# Questions and Answers on a Nanobody Interface with an SSCRP Protein

## The Target and Its Site

What is the target? It is an SSCRP protein (a small, secreted, cysteine-rich protein) from Clavicipitaceae, and the sequence may be one domain of it. The binder is a nanobody. Everything said here about structure and binding comes from computation, not from experiment.

Target sequence: MLAIRMLASVAALATATHALTIRNAHVADFRLYGEQGCFADNQGIWTVISEDFAPNECKGLNGYVPRSIRNQDTNPGCTLSFYTDEACSTAGKRDCAPGQCCDSAQGWKAWSMVC

Starting binder sequence: EVQLVESGGGLVQTGDSLRLSCAASGSLSDDYWMAWFRQAPGKQRELVARVFHGVIIQYADFAKVRFTISRDTAKQTVYLQMSSLRPEDTAVYYCAVFNGGDLYWGQGTQVTVSS

Here is the predicted structure of the unmutated complex.
């Protein structure tokens, strides 16, 4: 069960309008690029949170097919992997270490996470 | 502290449309992102759609055709346009904000779709 902190003042407890917080939700960030080399055609950051995956579950990139991905940050003890197909076939699998730029000329189509 | 206010839910009939909105108050980092999740009775909470920092948008498979997420960055507000609603879309819809490694949740807005 998540620990919920009552951060509101006494008056705010009567309103019950506070956002609930799940601390340490972050697992990884990776940035998508339309070209190899993690420079040109920066498409933005995809954040992985704890709710996004089961261990090694095959997850799509929602139609994006980046030709490079920079693993901006991945929590210690977790492994971020990318795949060149939507079925997460092992033939096209690559583990991408924190800080690494991971190229695919044909583009990445899926990801997985295991912690 | 982040506060979230969802609105736009209600009771509608199969085939109807609804537009949900969620406004975040408080100071957010420049790279925050917002999302919609939902929880149907007896099911785990699931992602509906998420607009990451930059131009990356993610939809769950069930939402790709019928739902559209958009945002107003100046107002720190996210919208979910839901079309062709079905009884299986009945759920509490939660706004979420990712900020500083933590995930903040709204109190939820009920959507009920009758046959």
């Amino acid at each position: 069960m998540l620990a919920i902190r009552m951060l509101a003042s006494v008056a705010a407890l009567a309103t019950a309008t506070h956002a609930l917080t799940i601390r340490n939700a972050h697992v990884a960030d990776f940035r998508l690029y339309g070209e190899q080399g993690c420079f040109a055609d920066n498409q933005g950051i995809w954040t992985v949170i704890s709710e996004d995956f089961a261990p090694n579950e095959c997850k799509g990139l929602n139609g994006y097919v980046p030709r490079s991905i920079r693993n901006q940050d991945t929590n210690p003890g977790c492994t971020l992997s990318f795949y060149t197909d939507e079925a997460c076939s092992t033939a096209g699998k690559r583990d991408c270490a924190p800080g690494q730029c991971c190229d695919s000329a044909q583009g990445w189509k899926a990801w997985s996470m295991v912690c | 502290e982040v506060q979230l206010v969802e609105s736009g839910g209600g009771l509608v009939q199969t085939g109807d449309s609804l537009r949900l909105s969620c406004a975040a108050s408080g100071s957010l980092s420049d790279d925050y992102w917002m999302a919609w999740f939902r929880q149907a009775p007896g099911k785990q909470r699931e992602l509906v759609a998420r607009v990451f920092h930059g131009v990356i948008i993610q939809y769950a498979d069930f939402a790709k055709v019928r739902f559209t997420i958009s945002r107003d960055t100046a107002k720190q507000t996210v919208y979910l346009q839901m079309s062709s609603l079905r009884p299986e879309d009945t759920a509490v819809y939660y706004c979420a904000v990712f900020n500083g490694g933590d995930l903040y949740w709204g109190q939820g807005t009920q959507v009920t779709v009758s046959s």

Where does the binder sit? It covers target loop Ala19 to His26, the strand residues Gln43 to Ile49, and nearby Asp29, Leu32, Glu51, Asp52, Asn62 and Tyr64. In the starting design, binder CDR2 lies over target Trp46 and its neighbors, while CDR3 pairs backbone to backbone with the 19 to 26 loop. Binder numbering is sequential, not an antibody scheme. The starting design is the first reference.

## The CDR3 Strand and the CDR2 Face

Problem: How does p.Leu103Val/p.Tyr104Glu, in CDR3, look for binding?

Solution: Poor; predicted binding deteriorates by a wide margin, and the reference stands. In the reference, Leu103 pairs through its backbone with target Ile22, and Tyr104 packs against target Ala19 and Thr21. The model finds no dependable placement for the candidate. A likely factor is that charged Glu104 cannot replace the packing of an aromatic ring, though the two substitutions are not separated.

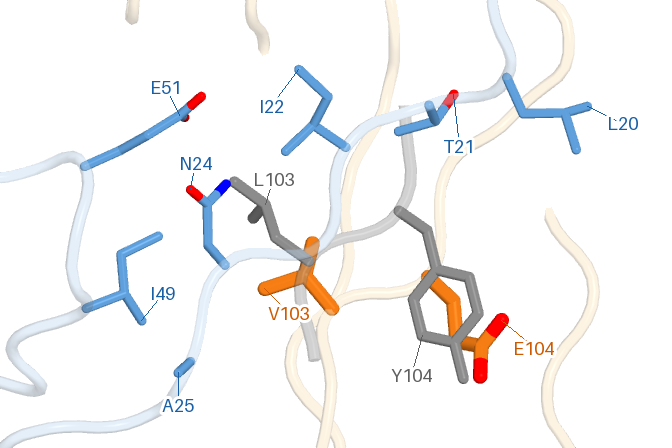
Close-up of p.Leu103Val/p.Tyr104Glu, with the old side chains in gray, the new ones in orange and target residues including Leu20, Thr21 and Ile22 in blue. Only one of the repeated predictions is pictured each time, with dashes for its possible hydrogen bonds; a bond that most other predictions lack is treated as absent in the text.

Problem: Hypothetically, would p.Phe52Leu/p.Ile56Asn/p.Tyr59His, all in CDR2, make this binder worse at binding the target or better?

Solution: Worse, and by a large predicted margin, so nothing is carried forward. Phe52 packs on target Trp46 and Thr47. Ile56 nestles among Leu32, Gln43, Gly44, Ile45, Trp46 and Tyr64 of the target, and the backbone of Tyr59 hydrogen-bonds to Asn62. The candidate's pose is too uncertain to read new contacts. Polar Asn56 probably suits that largely nonpolar pocket poorly, but the blame may be shared.

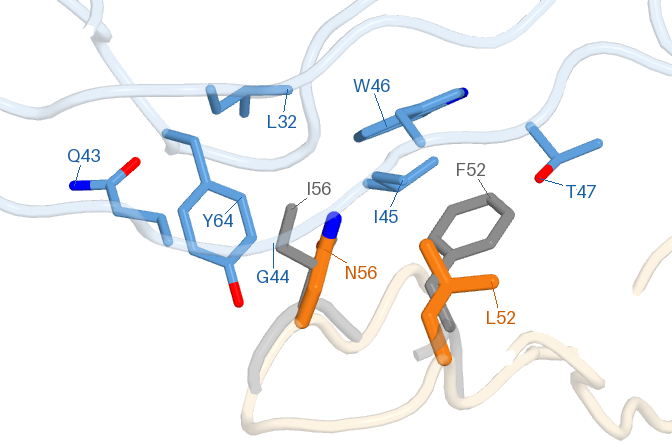
Close-up of p.Ile56Asn and p.Phe52Leu laid onto the earlier design's pose, with target residues including Leu32, Ile45, Trp46 and Tyr64.

Problem: How would binding to the target shift if the binder took on p.Phe52Ser/p.Phe98Lys, one substitution in CDR2 and one in CDR3?

Solution: It would likely weaken, with a large predicted loss; the reference is unchanged. Phe52 covers target Trp46 and Thr47, and Phe98 covers target His26, Thr47 and Ile49. With both rings gone, the model no longer commits to a binding arrangement. The plausible reason is lost aromatic packing, with small, polar Ser52 and charged Lys98 in its place.

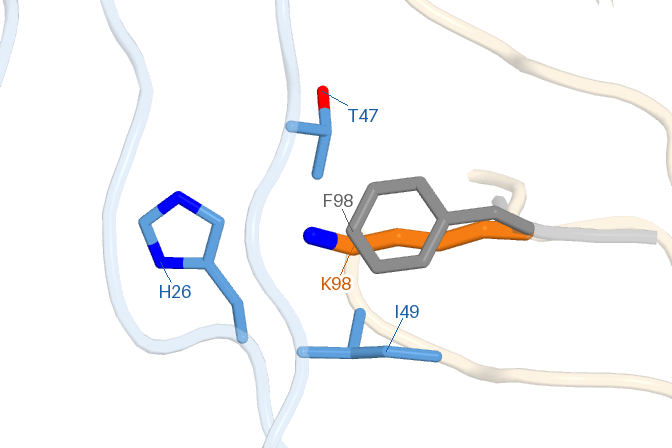
Close-up of p.Phe98Lys, with target residues His26, Thr47 and Ile49.

Problem: How does p.Ile56Arg/p.Gln58Asp, a pair in CDR2, look for binding?

Solution: Poor; the prediction drops steeply and the reference is kept. Ile56 fills the pocket around target Ile45 and Trp46, while Gln58 packs on target Trp46 and Asn62. No trustworthy contacts can be assigned to Arg56 or Asp58. Placing two charges against a surface that the reference meets by packing is a reasonable explanation, though neither is tested alone.

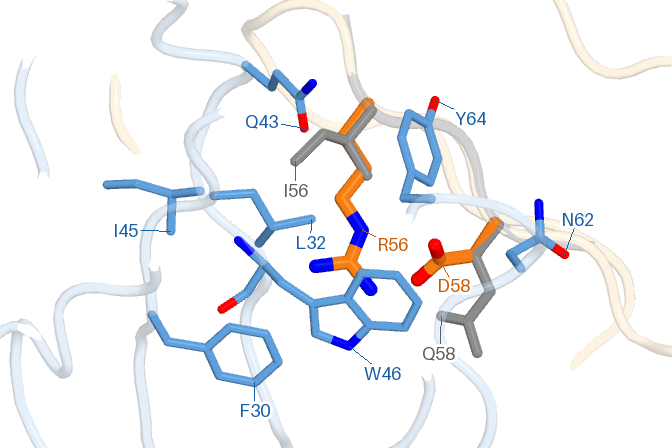
Close-up of p.Ile56Arg/p.Gln58Asp laid onto the earlier design's pose, with target residues including Leu32, Ile45, Trp46 and Asn62.

Problem: Hypothetically, would p.Phe52Leu/p.Tyr59Met, again in CDR2, make this binder worse or better?

Solution: Worse, by a large predicted margin, and the starting design remains the reference. Phe52 gives its ring to target Trp46 and Thr47; Tyr59 contributes a backbone hydrogen bond to target Asn62. The candidate's placement is unreliable. Leu52 is still nonpolar but lacks an aromatic ring, which may matter beside Trp46. The effect of Met59 cannot be singled out.

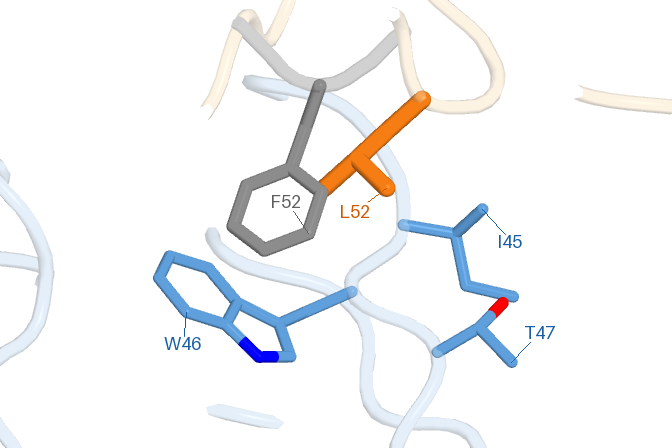
Close-up of p.Phe52Leu, with target residues Ile45, Trp46 and Thr47.

## The CDR3 Tip and the CDR2 Rim

Problem: How would binding shift if the binder took on p.Gly101Arg/p.Tyr104Phe, both in CDR3?

Solution: It would probably strengthen; the prediction improves, and both substitutions enter the reference. Gly101 pairs by backbone with target Ala25 and His26, whereas Arg101 pairs with Asn24 and Ala25 and adds a hydrogen bond to Asn24. Phe104 keeps Tyr104's packing on Thr21 but not on Ala19. Phe98 gains Ala25 and Leu103 gains packing on Ile22, while Trp33 and Val55 each lose a hydrogen bond and Trp105 no longer packs on Ile22. The longer, polar Arg side chain may help by reaching Asn24, but the pair is judged together.

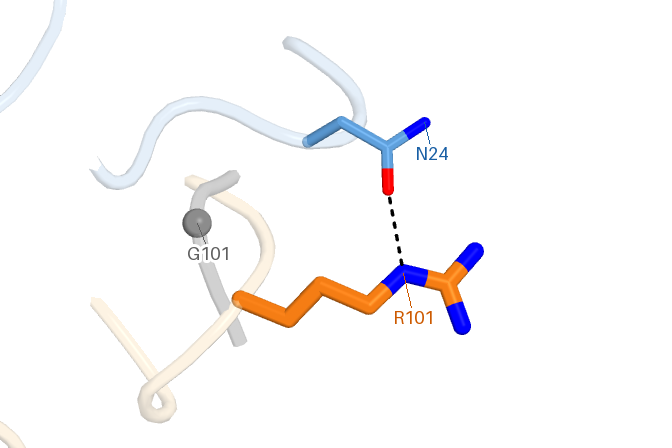
Close-up of p.Gly101Arg, the old binder laid onto the new pose, with target residue Asn24.

Problem: How does p.Val55Gly/p.Gln58Leu, in CDR2, look for binding?

Solution: Promising; predicted binding improves, and the reference now holds Gly55 and Leu58 as well. Val55 only grazes target Gln43 and Tyr64, and Gly55 still grazes Tyr64, so little contact is given up. Leu58 keeps Gln58's packing on Trp46 and Asn62, where a nonpolar side chain plausibly fits better. Elsewhere, binder Glu1 forms a salt bridge with target Arg23, and the backbone of Asp31 hydrogen-bonds to Thr47. Which substitution matters more is unknown.

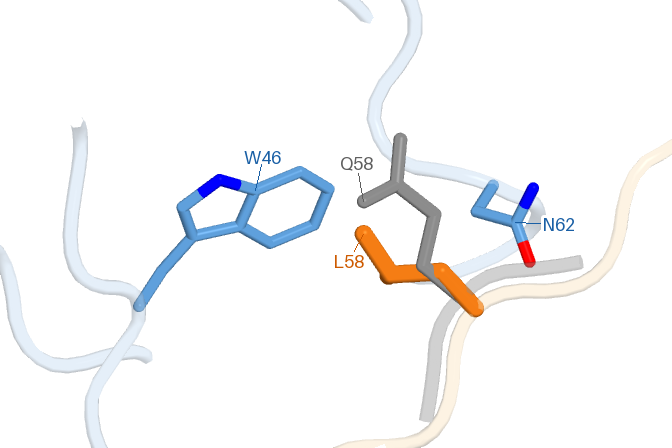
Close-up of p.Gln58Leu, with target residues Trp46 and Asn62.

## CDR1 Beside the Target's Loop and Strand

Problem: Hypothetically, would p.Asp31Ala/p.Asp102Gly/p.Phe104Leu, one substitution in CDR1 and two in CDR3, make this binder worse or better?

Solution: Worse, with a large predicted loss, so the reference keeps all three residues. Asp31 sits near like-charged target Asp29 but bonds to Thr47 through its backbone. Asp102 forms a salt bridge with target Arg23, and its side chain hydrogen-bonds to the backbone of Asn24. Phe104 packs on Thr21. The candidate has no firm pose. Gly102 cannot supply the negative charge facing Arg23, which may contribute.

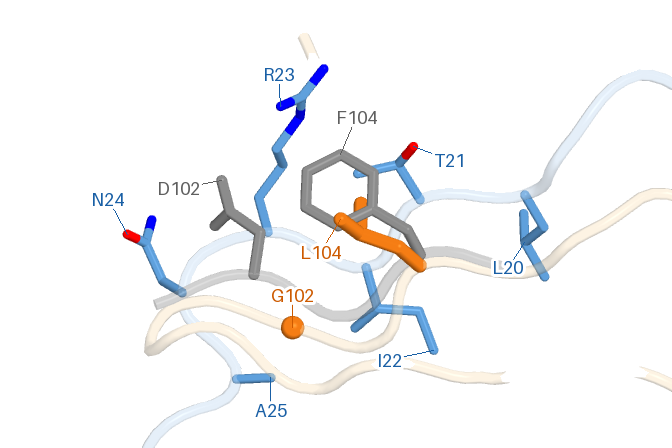
Close-up of p.Asp102Gly and p.Phe104Leu laid onto the earlier design's pose, with target residues including Thr21, Arg23 and Asn24.

Problem: How would binding shift if the binder took on p.Asp31Ile/p.Ile56Leu, in CDR1 and CDR2?

Solution: It would likely weaken, again by a wide predicted margin, and the reference holds. Asp31 lies by target Asp29 with a backbone bond to Thr47; Ile56 occupies the pocket lined by Leu32, Ile45, Trp46 and Tyr64. Neither new residue can be placed with confidence. Leu56 is as nonpolar as Ile56, so simple chemistry does not explain the size of the drop.

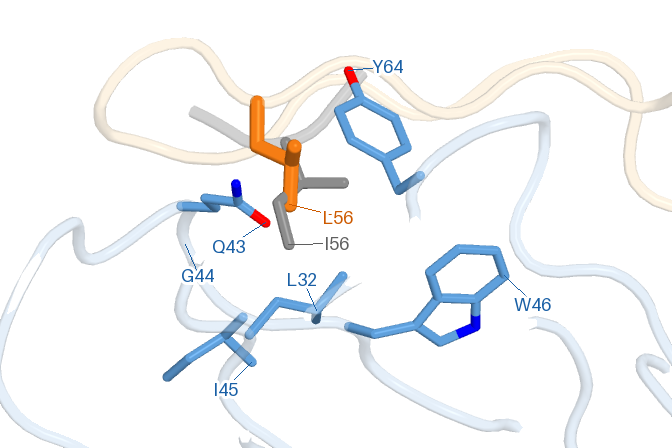
Close-up of p.Ile56Leu, with target residues including Leu32, Ile45, Trp46 and Tyr64.

Problem: How does p.Phe52Tyr/p.Leu58Asp, in CDR2, look for binding?

Solution: Poor; predicted binding deteriorates greatly, leaving the reference in place. Phe52 packs on target Trp46 and Thr47, and Leu58 on Trp46 and Asn62. The model cannot settle the candidate's contacts. Tyr52 retains a ring, so charged Asp58, set where a nonpolar side chain packs, is the more obvious suspect; the pairing leaves this unproven.

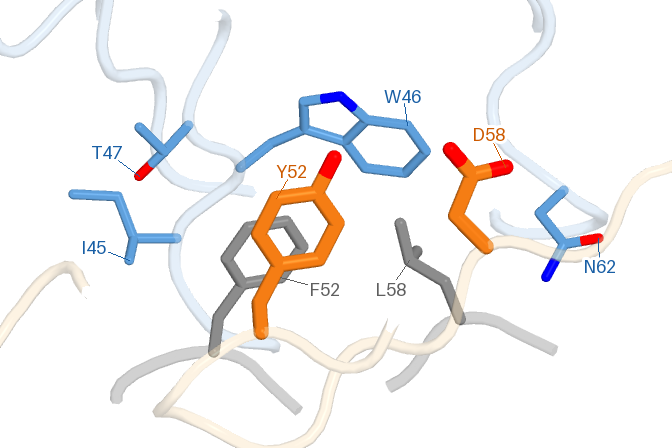
Close-up of p.Phe52Tyr/p.Leu58Asp, with target residues Ile45, Trp46, Thr47 and Asn62.

Problem: Hypothetically, would p.Phe52Leu/p.Phe98Tyr, in CDR2 and CDR3, make this binder worse or better?

Solution: Worse, by a large predicted margin, and neither substitution is retained. Here the contacts can be read. Leu52 keeps target Trp46 but loses Thr47. Tyr98 keeps His26, Thr47 and Ile49 but loses Ala25. Asp31 also gives up its backbone bond to Thr47. Reduced packing probably contributes, shared between the two positions.

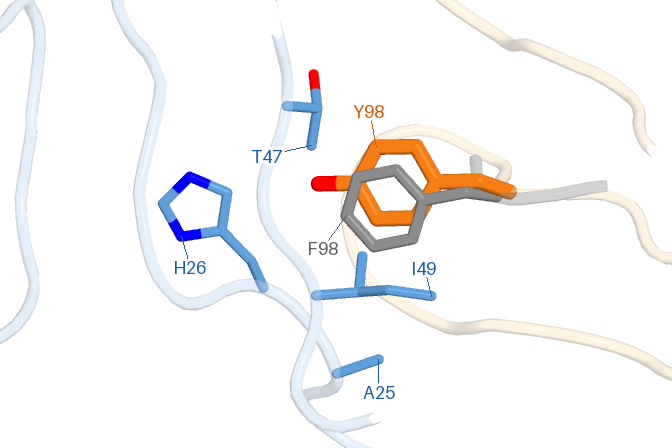
Close-up of p.Phe98Tyr, with target residues Ala25, His26, Thr47 and Ile49.

Problem: How would binding shift if the binder took on p.Asp31Asn/p.Leu58Ile/p.Tyr59Leu, in CDR1 and CDR2?

Solution: It would probably strengthen; the prediction is better, and all three join the reference. Asp31 sits close to target Asp29, charge against like charge. Asn31 instead hydrogen-bonds to and packs on Asp29, keeping the backbone bond to Thr47. Ile58 still packs on Trp46 and Asn62, and Leu59 keeps its predecessor's backbone bond to Asn62. Removing a repulsive charge is the clearest likely benefit, though the three arrive together.

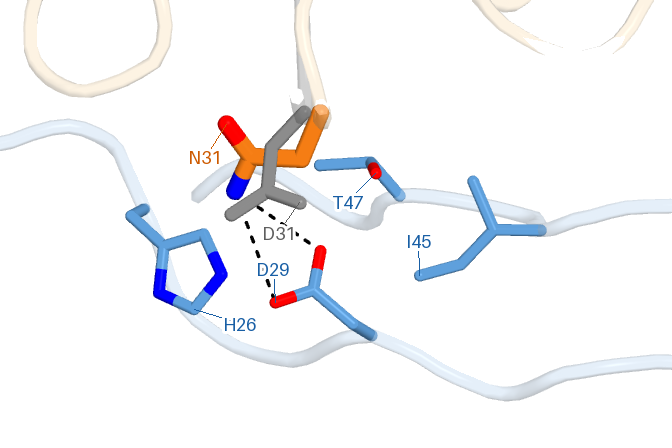
Close-up of p.Asp31Asn, with target residues His26, Asp29, Ile45 and Thr47.

Problem: How does p.Asn31Asp/p.Leu59Val/p.Phe104Leu, spread over all three CDRs, look for binding?

Solution: Poor; the predicted loss is large, and the reference keeps Asn31, Leu59 and Phe104. Asp31 is back beside like-charged target Asp29, without the hydrogen bonds Asn31 makes to Asp29 and Thr47. Val59 retains the backbone bond to Asn62, and Leu104 still packs on Thr21. Binder Glu1 also loses its salt bridge with Arg23. Charge repulsion at position 31 is a fair partial explanation.

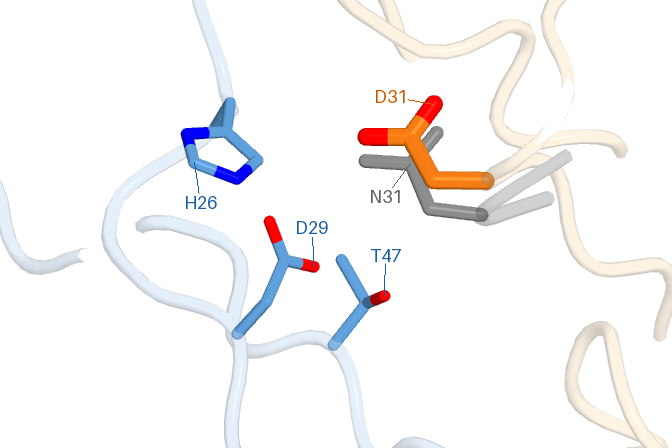
Close-up of p.Asn31Asp, with target residues His26, Asp29 and Thr47.

## CDR2 and CDR3 Together

Problem: Hypothetically, would p.Gly55Tyr/p.Ile56Val/p.Gly100Thr, in CDR2 and CDR3, make this binder worse or better?

Solution: Worse, with a large predicted drop; the reference is untouched. Gly55 merely skims target Tyr64, Ile56 fills its pocket, and Gly100 lightly approaches His26. No secure pose emerges. Both glycines become bulkier at close quarters, which may cause crowding, but Val56 changes at the same time.

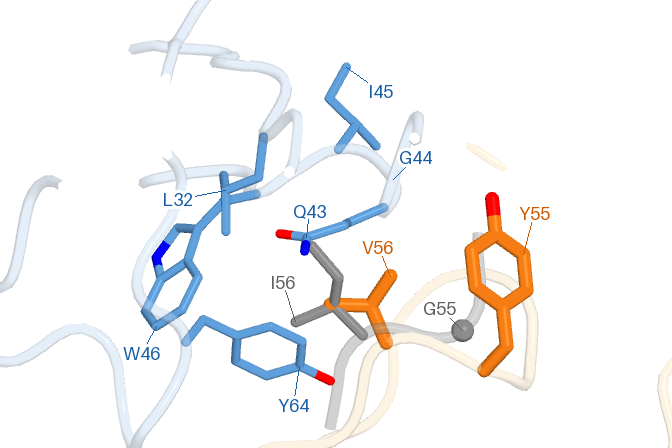
Close-up of p.Ile56Val and p.Gly55Tyr laid onto the earlier design's pose, with target residues including Gln43, Ile45, Trp46 and Tyr64.

Problem: How would binding shift if the binder took on p.Leu59Tyr/p.Phe104Tyr, in CDR2 and CDR3?

Solution: It would probably not shift; the prediction is about level, and the reference stays as it is. Tyr59 makes the same backbone bond to target Asn62 as Leu59, and Tyr104 packs on Thr21 as Phe104 does. Both residues at 104 are aromatic, which fits the even result, although two small opposing effects could also cancel.

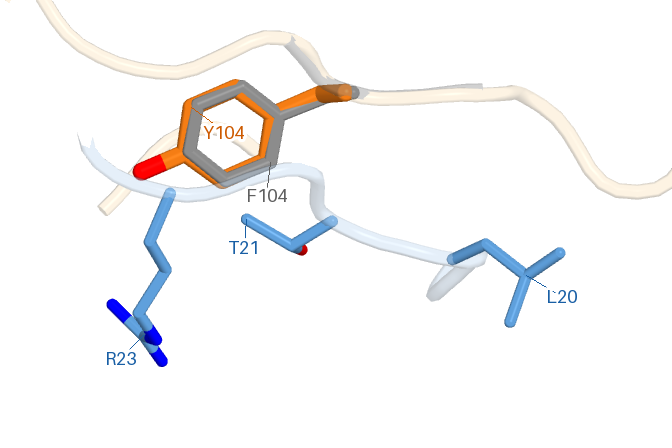
Close-up of p.Phe104Tyr, with target residues Leu20, Thr21 and Arg23.

Problem: How does p.Ile56Leu/p.Leu103Ile, in CDR2 and CDR3, look for binding?

Solution: Poor; predicted binding falls far, and the reference remains. Yet Leu56 touches every target residue that Ile56 does, and Ile103 keeps the backbone pairing with Ile22 and the packing on Ile22 and Ile49, even adding Ala25. Only Phe98's packing on Ala25 disappears. These contacts do not account for so large a loss.

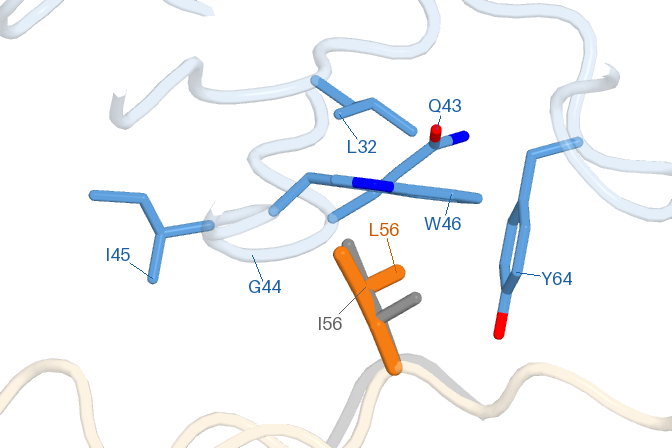
Close-up of p.Ile56Leu, with target residues including Leu32, Gln43, Trp46 and Tyr64.

Problem: Hypothetically, would p.Ile57Leu/p.Leu103Val/p.Phe104Glu, in CDR2 and CDR3, make this binder worse or better?

Solution: Worse, by a clear predicted margin, so none is adopted. Leu57 keeps the backbone bond to target Tyr64. Val103 still pairs with Ile22 but no longer packs on Ile49. Glu104 gives up Thr21 and just brushes Leu20. The Glu1 salt bridge with Arg23 and Phe98's contact with Ala25 also vanish. Charged Glu104 is probably a poor stand-in for a packed ring, but the loss is shared.

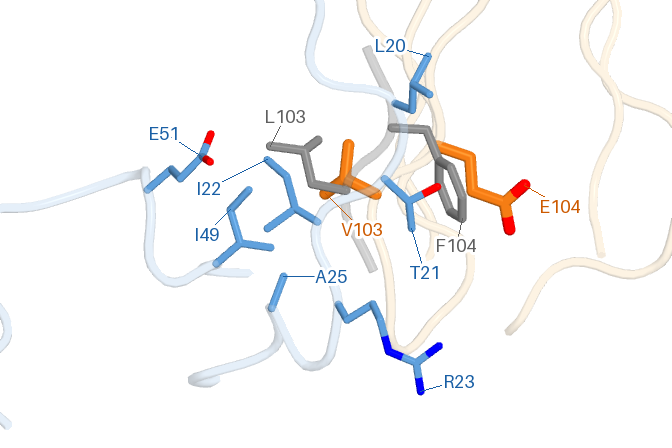
Close-up of p.Leu103Val/p.Phe104Glu, with target residues including Leu20, Thr21, Ile22 and Ile49.

Problem: How would binding shift if the binder took on p.Asn31Asp/p.Ile58Gln/p.Arg101Gly, across all three CDRs?

Solution: It would likely weaken, with a large predicted loss, and the reference stands. Asp31 holds no lasting contact with the target, where Asn31 bonds to Asp29 and Thr47. Gln58 keeps Trp46 but drops Asn62. Gly101 moves the backbone pairing from Asn24 and Ala25 to Ala25 and His26. Restoring a negative charge near Asp29 plausibly hurts, but no one substitution can be held responsible.

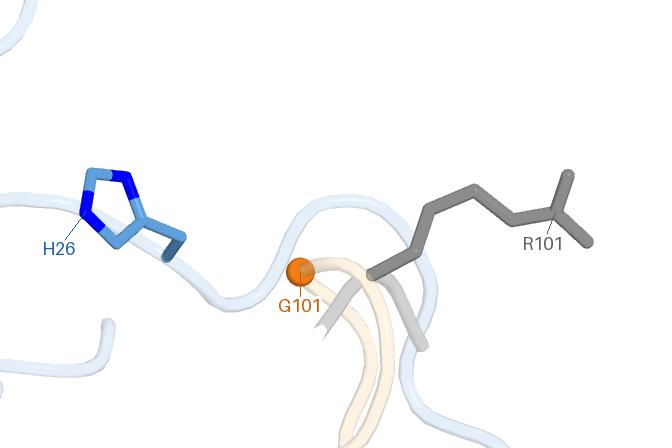
Close-up of p.Arg101Gly, the old binder laid onto the new pose, with target residue His26.

Problem: How does p.Phe52Val/p.Ile58Tyr/p.Asp102Gln, in CDR2 and CDR3, look for binding?

Solution: Poor; predicted binding deteriorates strongly, and the reference is retained. Phe52 and Ile58 both pack on target Trp46, while Asp102 bridges to Arg23 and bonds to the backbone of Asn24. The candidate's contacts cannot be resolved. Gln102 is polar but uncharged, so it cannot keep the salt bridge, one likely cost among three changes.

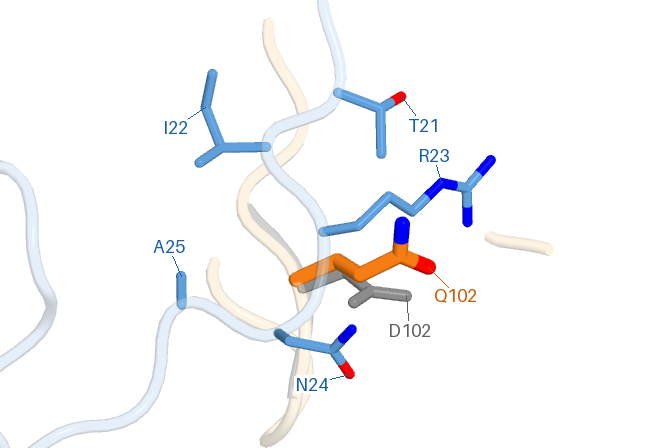
Close-up of p.Asp102Gln laid onto the earlier design's pose, with target residues including Thr21, Arg23 and Asn24.

## The Whole Interface

Which design is best overall? It is the reference holding p.Asp31Asn/p.Val55Gly/p.Gln58Ile/p.Tyr59Leu/p.Gly101Arg/p.Tyr104Phe, predicted to bind far better than the starting design.

Final binder sequence: EVQLVESGGGLVQTGDSLRLSCAASGSLSDNYWMAWFRQAPGKQRELVARVFHGGIIILADFAKVRFTISRDTAKQTVYLQMSSLRPEDTAVYYCAVFNGRDLFWGQGTQVTVSS

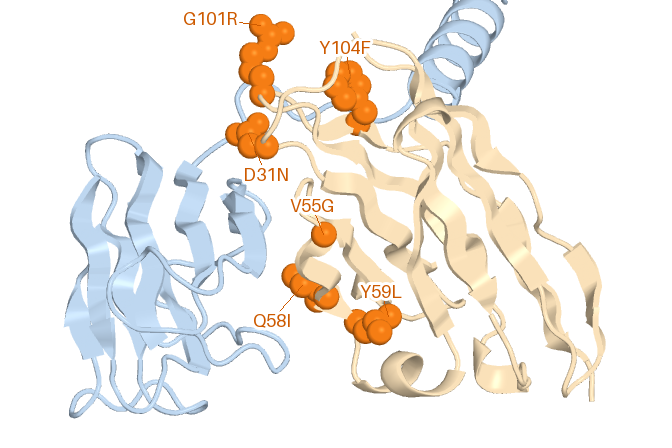
The whole final complex, with the target in pale blue, the binder in pale orange and the side chains that differ from the start as orange spheres.

What does this target want from a binder? The predictions favor a nonpolar CDR2 face over target Trp46. Phe52 and Ile56 are its center, and every candidate replacing either one loses ground, though always alongside other changes. Position 58 favors Leu or Ile; sets bringing Asp, Gln or Tyr there fare badly. Position 59 works through its backbone, so its side chain seems less critical, and Gly55 suits a spot with little contact.

In CDR3, the predictions favor an aromatic residue at 98 and at 104, where Phe and Tyr look interchangeable, and Leu at 103, beside Ile22 and Ile49. Asp102 offers the negative charge that target Arg23 calls for. Arg101 arrives with a gain, but in the final model its side chain lies near like-charged Arg23 and its pairing is through the backbone, so its value is uncertain. In CDR1, neutral, polar Asn31 suits target Asp29 better than Asp does.

What is best avoided? Charge against Trp46 or Thr21, negative charge beside Asp29, and loss of the acid facing Arg23. As most substitutions are tried in groups, these remain leanings, not rules.